# A helical minibinder against a TerB family protein

The target, a TerB family tellurite resistance protein from Flavobacteriaceae: MKNGRTQWTKTELEIYILLLCANADKVEREAEIDLIKSKVDQDVFDKVYRDFSEETQENCLEKIRENIANHQYSHRELERLRKEMNAIFFADEKYRPMEQNLEKILNNMLY

The starting binder, 81 residues long: SSVAYQLMLILRDAFAPELKRMVKRVEKLAKENPGAAKKAEKILKILQKFFEEYYKANDLIGITDVMQNIGNLIEYLESLN

The two are predicted to dock like this:
């Protein structure tokens, strides 16, 4: 029985995800890697980066899928992660017509 | 298929357990506070409709914004008790 081959903390998992984002369909950029390094202690980054650098992208995705299932994420943590991924992927996260409509609907419902 | 797309699907699926927990919190508010039941029913209806819309479109930004707004409302209602 495999009991979780990867036992990352939430922070380690988030760094792993961000590393994959920085290396997805784009050439790895030193600025994005330096940004990721700034989020954690060097020992944590080096541990996670070593694992990341030894895996194929397909295996990275599988490890992420397994590790997310082992953690309980709040909506605030998931929103933060999404924003961090968007900052690495694109600056085009500003298309929000549906988001604006929903915010108005929710505000009208409560106020 | 791109890594970005597959990460988006993985994160989309990660929201489902948190959504279920949020639904339970709203249901608890409705049972314990009759004054909150009308707001809880509205929240549940909007969340259901919105989640189906954004899940079908794979709109991760929309999903996170809905859950953030609903989470803030749940926290507010809980603080009144």
């Amino acid at each position: 029985m495999k009991n979780g081959r990867t036992q990352w903390t939430k922070t380690e998992l988030e760094i792993y995800i961000l590393l994959l984002c920085a290396n997805a369909d784009k050439v790895e950029r030193e600025a994005e890697i330096d940004l990721i390094k700034s989020k954690v202690d060097q020992d944590v980054f080096d541990k996670v980066y070593r694992d990341f650098s030894e895996e194929t992208q397909e295996n990275c995705l599988e490890k992420i899928r397994e590790n997310i299932a082992n953690h309980q994420y709040s909506h605030r943590e998931l929103e933060r992660l999404r924003k961090e991924m968007n900052a690495i992927f694109f600056a085009d996260e500003k298309y929000r017509p549906m988001e604006q409509n929903l915010e108005k609907i929710l505000n009208n419902m409560l106020y | 298929s791109s890594v970005a797309y597959q990460l988006m699907l993985i994160l989309r699926d990660a929201f489902a357990p948190e959504l279920k927990r949020m639904v339970k919190r709203v249901e608890k508010l409705a049972k314990e506070n009759p004054g909150a039941a009308k707001k809880a029913e509205k929240i549940l209806k909007i969340l259901q409709k919105f989640f189906e819309e954004y899940y079908k479109a794979n709109d991760l930004i929309g999903i996170t914004d809905v859950m953030q707004n609903i989470g803030n409302l749940i926290e507010y209602l809980e603080s009144l008790n």

The site is largely helical. Target residues Leu20, Leu61, Ile64, Ile68, Leu78, Leu81, Met85 and Phe89 form a hydrophobic surface that receives the binder's first helix. Beside it lie a target loop, His71 to Ser74, and a polar stretch bearing His75, Arg76, Glu79 and Arg82, which faces the binder's third helix.

All structures here are computed, so every effect on binding is a prediction rather than a measurement. Each variant is built on the reference, the best design so far, and compared with it.

## The polar edge

Gln68Glu alters a third-helix residue that only grazes the target's His75, Arg76 and Glu79. In its presence, predicted binding appears diminished. The new carboxylate rests against Glu79, and repulsion between the two acids is the likely cost.

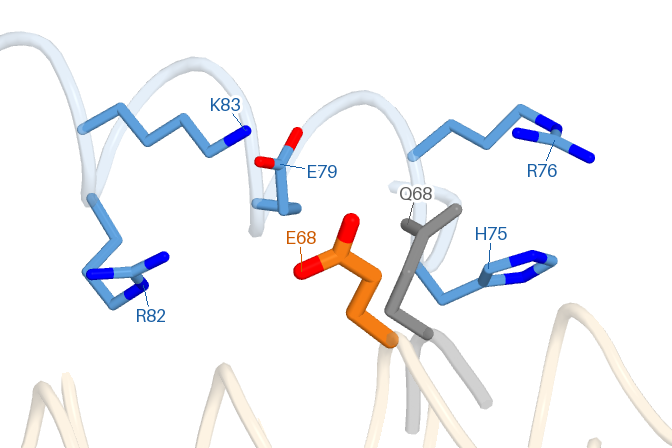
Gln68Glu near the target's His75, Arg76 and Glu79, with the old side chain gray, the new one orange and target residues blue. Dashes in these pictures mark polar contacts in a single prediction; the text follows the consensus of the predictions, so the two can differ.

Glu18Leu/Gln68Asn revisits that position and also replaces the first helix's Glu18, which touches the target's Ser74 and hydrogen-bonds to both the side chain and backbone of His75. With this pair, the binder is predicted to bind much as before, and the reference stays. Leu18 keeps contact with His75, while the neutral Asn68 hydrogen-bonds to Glu79. Either the bonds from Glu18 are dispensable or the new contacts offset their loss.

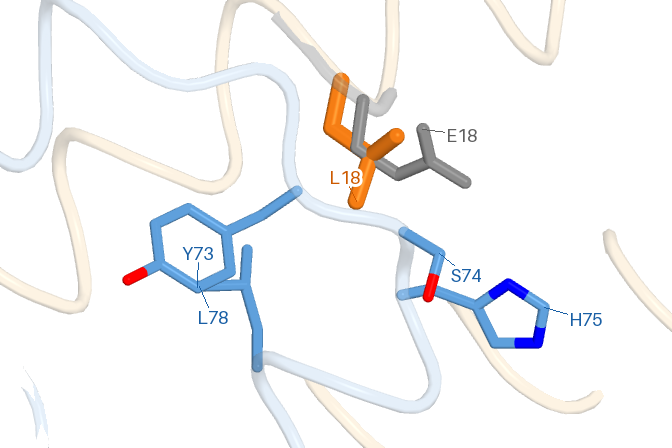
Glu18Leu beside the target's Tyr73, Ser74, His75 and Leu78.

## The hydrophobic surface and its margins

Leu7Arg/Glu18Asn shortens residue 18 and replaces a leucine seated among the target's Leu20, Leu61, Ile64 and Met85. The likely effect is that modelled binding gets far weaker. No reliable docked arrangement emerges. Burying a charge among hydrocarbon side chains is a plausible cause, though Asn18 may contribute.

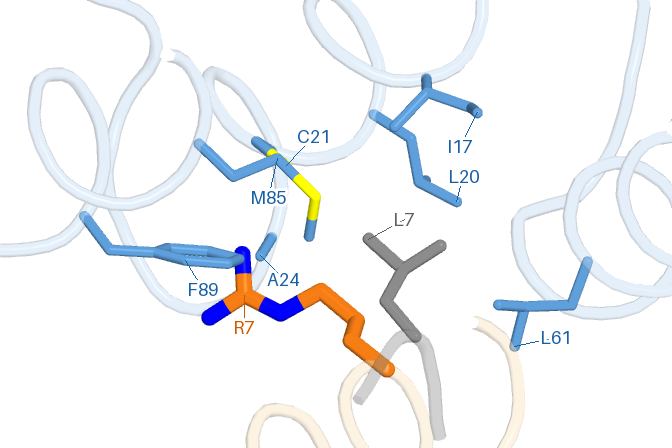
Leu7Arg, laid onto the reference pose, among target residues including Leu20, Leu61 and Met85.

Leu11Arg acts one helical turn along, where leucine meets the target's Leu81 and Met85. This variant is predicted to be affinity-lowering, and its placement on the target is uncertain. Arginine would probably have to shed water in a nonpolar setting, close to the like-charged target Arg82.

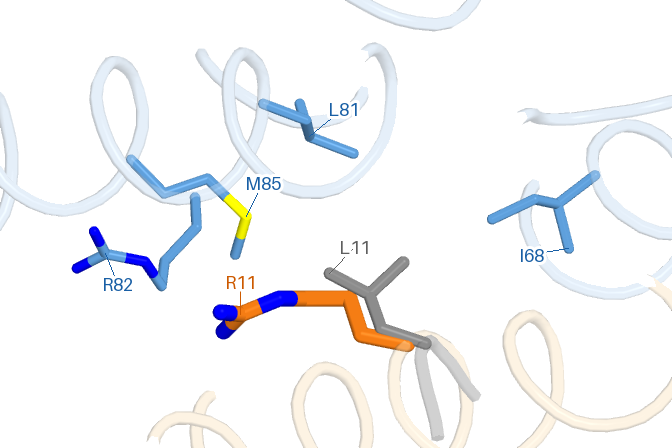
Leu11Arg with the target's Ile68, Leu81, Arg82 and Met85.

Glu18Tyr/Val66Arg replaces the glutamate bonded to the target's His75 and a third-helix valine touching the target's Leu102. In the presence of both swaps, computed binding appears greatly diminished. The model settles on no convincing complex. A large ring at the loop or a charge in a hydrophobic contact could each be responsible.

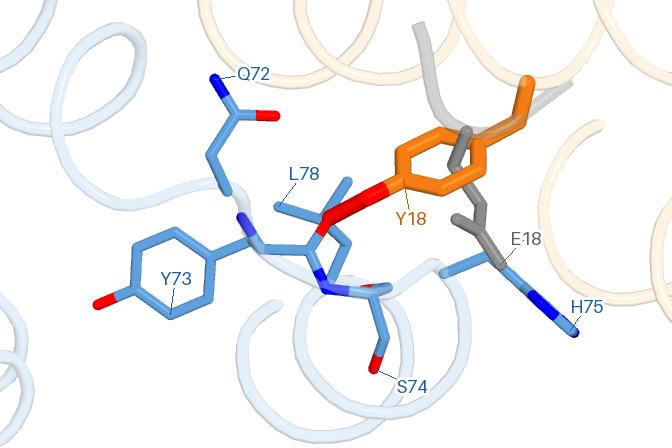
Glu18Tyr against the target's Gln72, Tyr73, Ser74, His75 and Leu78.

## Around the target's His75

Met67Gln exchanges a third-helix methionine lying against the target's His75 for a polar residue of similar length. The binder is expected to bind about as avidly as before, and the swap is not retained. Glutamine reaches the same histidine, suggesting that this contact does not require a hydrophobic side chain.

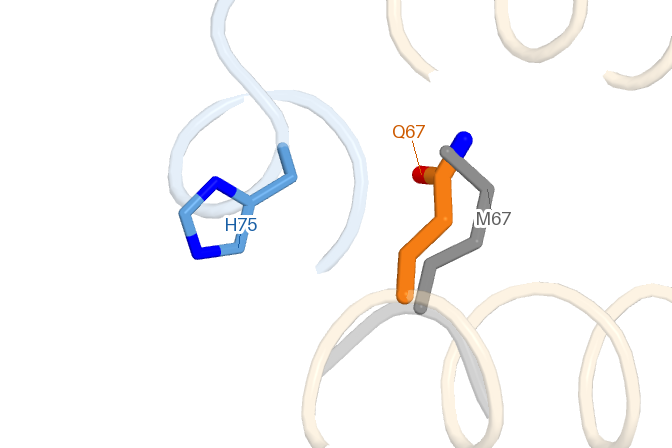
Met67Gln next to the target's His75.

Glu18Trp, on its own, puts the largest side chain in place of the glutamate at the target's Ser74 and His75. The likely effect is that predicted binding gets much weaker. The binder finds no well-defined position. Since leucine is tolerated here in the company of Asn68, the bulk of the indole seems a better explanation than the lost hydrogen bonds.

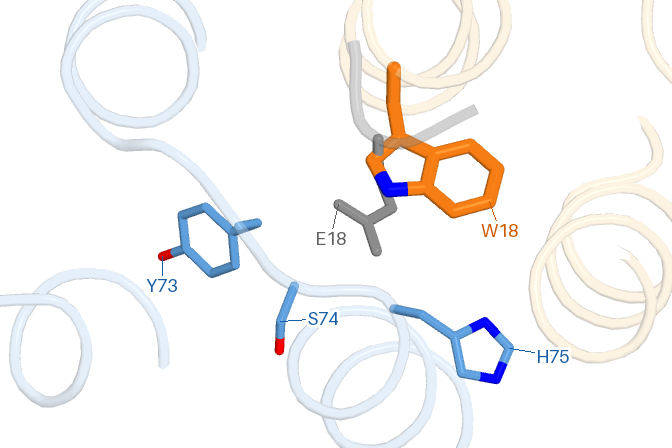
Glu18Trp beside the target's Tyr73, Ser74 and His75.

## The middle of the first helix

Leu11Phe/Ala14Val enlarges two binder residues: the leucine at the target's Leu81 and Met85, and an alanine at its Ile68. The models class this variant as affinity-lowering. Phe11 additionally reaches the target's Ile17, Ile68 and Leu78, and Val14 adds Tyr73 and Leu78. Elsewhere, binder Leu7 loses target Ile64, and binder Arg21 loses its hydrogen bond to the loop. The added volume may push the helix out of its fit, though neither swap can be singled out.

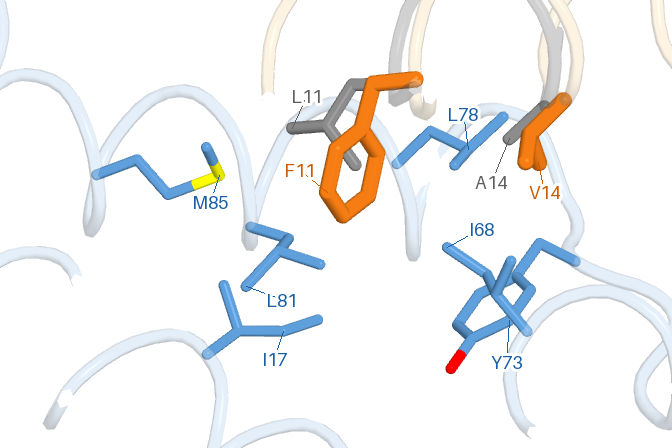
Leu11Phe/Ala14Val among the target's Ile17, Ile68, Tyr73, Leu78, Leu81 and Met85.

Leu11Pro changes only the leucine that meets the target's Leu81 and Met85. In its presence, predicted binding appears sharply diminished, with no dependable binding geometry. Proline lacks the amide hydrogen that a helix needs, so it probably distorts the backbone while also removing leucine's reach.

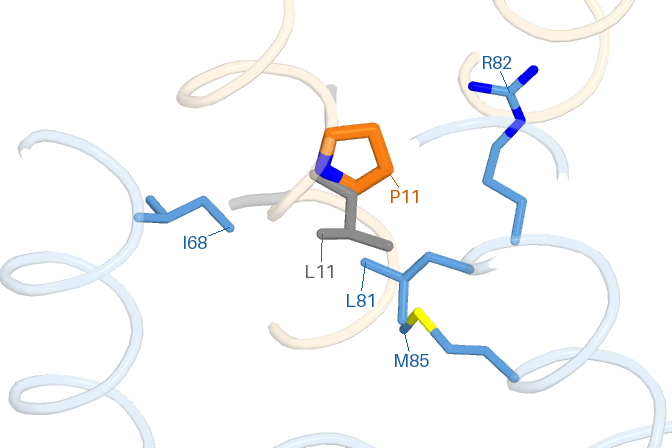
Leu11Pro facing the target's Ile68, Leu81, Arg82 and Met85.

## The flanks of the interface

Leu60Lys/Val66Thr makes two third-helix residues polar, one touching the target's Arg82 and the other its Leu102. With this pair, the binder may well bind far less avidly, according to the model, which cannot place it with confidence. Lysine may be repelled by Arg82, and threonine may weaken nonpolar packing; their shares are unresolved.

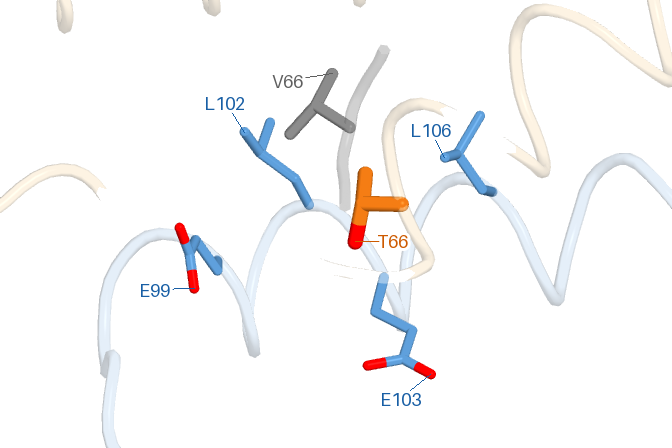
Val66Thr near the target's Glu99, Leu102, Glu103 and Leu106.

Glu18Arg/Lys42Ile reverses the charge beside the target's His75 and replaces a second-helix lysine touching the target's Met109. The likely effect is that computed binding gets far weaker. No trustworthy complex results. A long arginine could crowd the loop, as tryptophan may, but Ile42 is never examined separately.

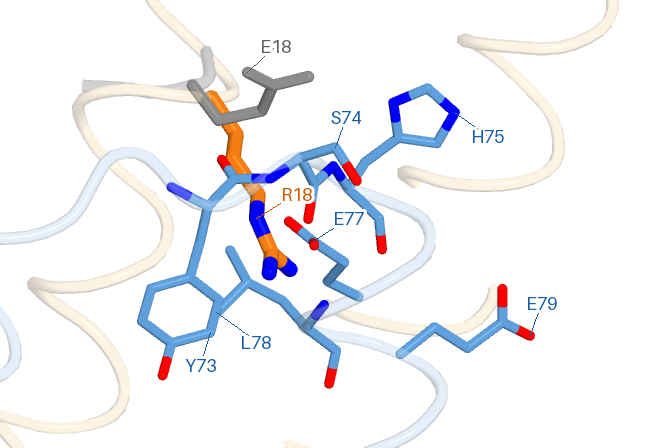
Glu18Arg, laid onto the reference pose, near target residues including Ser74, His75, Glu77 and Glu79.

Arg21Gln shortens a first-helix residue that touches the target's Gln72 and hydrogen-bonds to the backbone of Tyr73. This variant is predicted to be roughly affinity-preserving and does not displace the reference. Glutamine merely brushes Gln72, and the hydrogen bond is gone. That peripheral bond probably contributes little, since water can substitute for it.

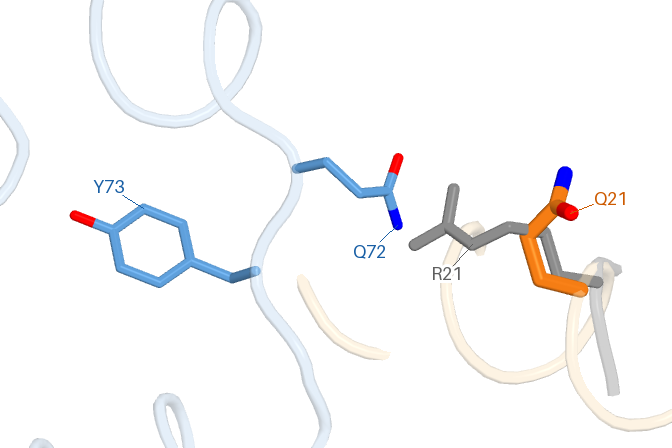
Arg21Gln beside the target's Gln72 and Tyr73.

## The helices and their packing

Leu7Pro returns to the leucine surrounded by the target's Leu20, Leu61, Ile64 and Met85. In its presence, modelled binding appears severely diminished, and the docking is unresolved. Proline would likely both disturb the helix and leave this hydrophobic hollow poorly filled.

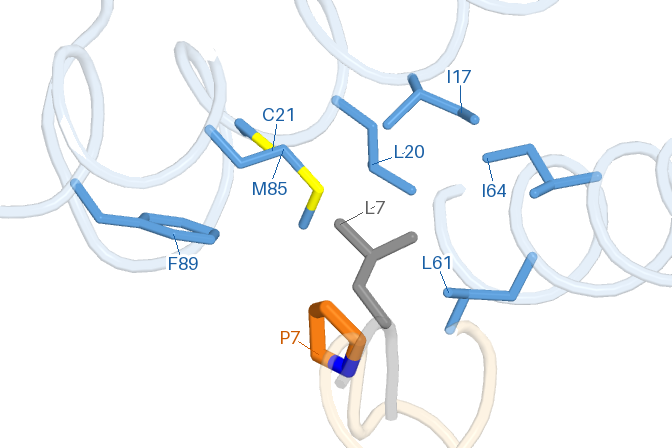
Leu7Pro, laid onto the reference pose, among target residues including Leu20, Leu61, Ile64 and Met85.

Ile70Leu moves a methyl branch in a third-helix residue that has no consistent contact with the target. With it, the binder is predicted to bind far more avidly, and this variant becomes the reference. Leu70 makes no lasting target contact either, so the effect seems indirect. On the first helix, Leu7 gains the target's Phe89, Leu11 gains Arg82 and Ala14 gains Leu78. The first two contacts also appear in variants with unchanged predicted binding, so they hardly explain the gain. Leucine suits helices better than β-branched isoleucine and may let the binder's own helices settle more favorably.

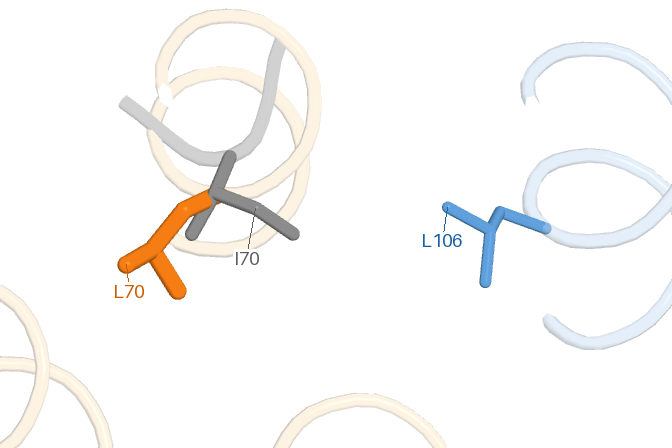
Ile70Leu shown with the target's Leu106.

Phe15Leu/Leu47Ile, built on the Leu70 reference, changes a first-helix ring touching the target's Leu78 and a second-helix leucine touching its Leu106. The likely effect is that predicted binding gets much weaker. Both contacts survive, and Leu15 adds the target's His75, but the newly gained Leu11–Arg82 and Ala14–Leu78 contacts from binder to target disappear. A smaller residue at 15 or β-branching at 47 may unsettle the helices, though the contacts do not fully account for so large a drop.

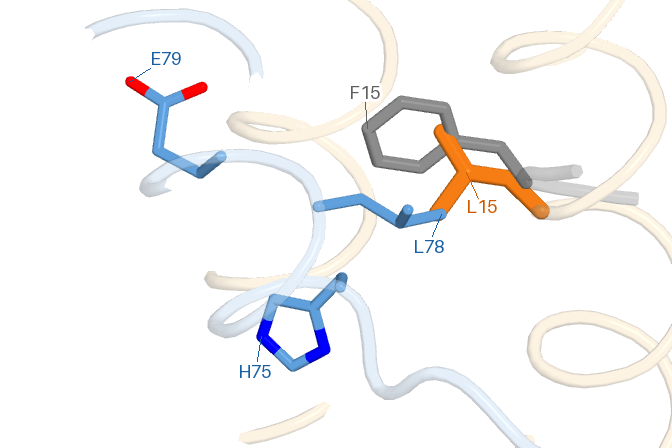
Phe15Leu with the target's His75, Leu78 and Glu79.

## The target's loop and Arg82

Pro17Lys/Thr64Glu replaces a first-helix proline with no regular target contact and a third-helix threonine resting on the target's Glu79. This variant is predicted to be affinity-enhancing and becomes the reference. Lys17 hydrogen-bonds to the backbone of the target's Ala69 and His71, while Glu64 forms a salt bridge with the target's Arg82. Glu64 also lies near Glu79, but unlike the earlier Glu68 it has a positive partner to offset the repulsion. Removing proline may also regularize the helix. The gain belongs to the pair, since neither swap is tried alone.

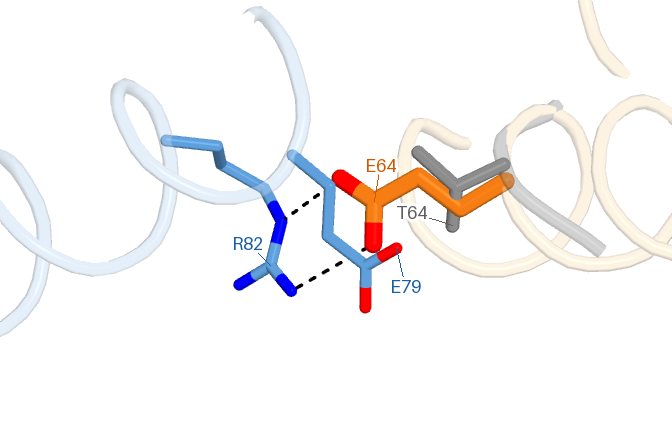
Thr64Glu with the target's Glu79 and Arg82, the old binder laid onto the new pose.

## What the site asks of a binder

The best design carries Pro17Lys/Thr64Glu/Ile70Leu and is predicted to bind far better than the starting binder, with a confidently modelled interface.

Its sequence is: SSVAYQLMLILRDAFAKELKRMVKRVEKLAKENPGAAKKAEKILKILQKFFEEYYKANDLIGIEDVMQNLGNLIEYLESLN

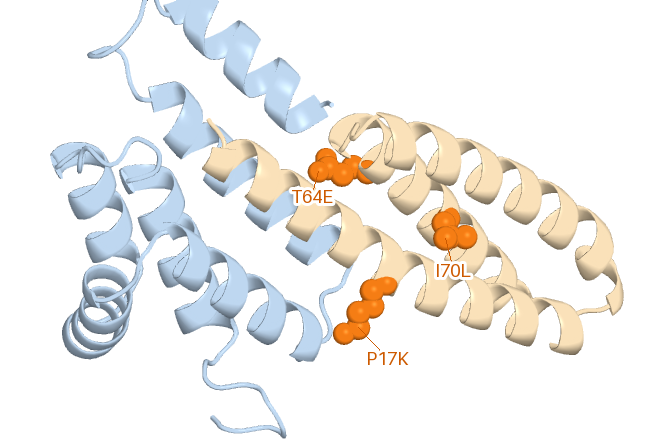
The final complex, with the target pale blue, the binder pale orange and the side chains that differ from the start as orange spheres.

The predictions favor an unbroken first helix laid along the target's hydrophobic surface. Leucines at binder positions 7 and 11 anchor it, supported by Val3, Ala4, Ile10, Ala14 and Phe15. Arginine and proline fare poorly in variants at either anchor, and enlarging 11 and 14 together is also unfavorable.

At the polar edge, the models favor Lys17 reaching the target's backbone, combined with Glu64 paired to the target's Arg82. An uncompensated acid at binder position 68, beside target Glu79, is best avoided. Binder position 18 appears to suit glutamate or possibly leucine, but not tryptophan, while 21 and 67 accept glutamine.

Among the supporting residues, the predictions favor keeping the binder's Leu47, Leu60 and Val66, although the evidence comes only from paired swaps. They strongly favor leucine over isoleucine at 70, a position that appears to matter without steadily touching the target.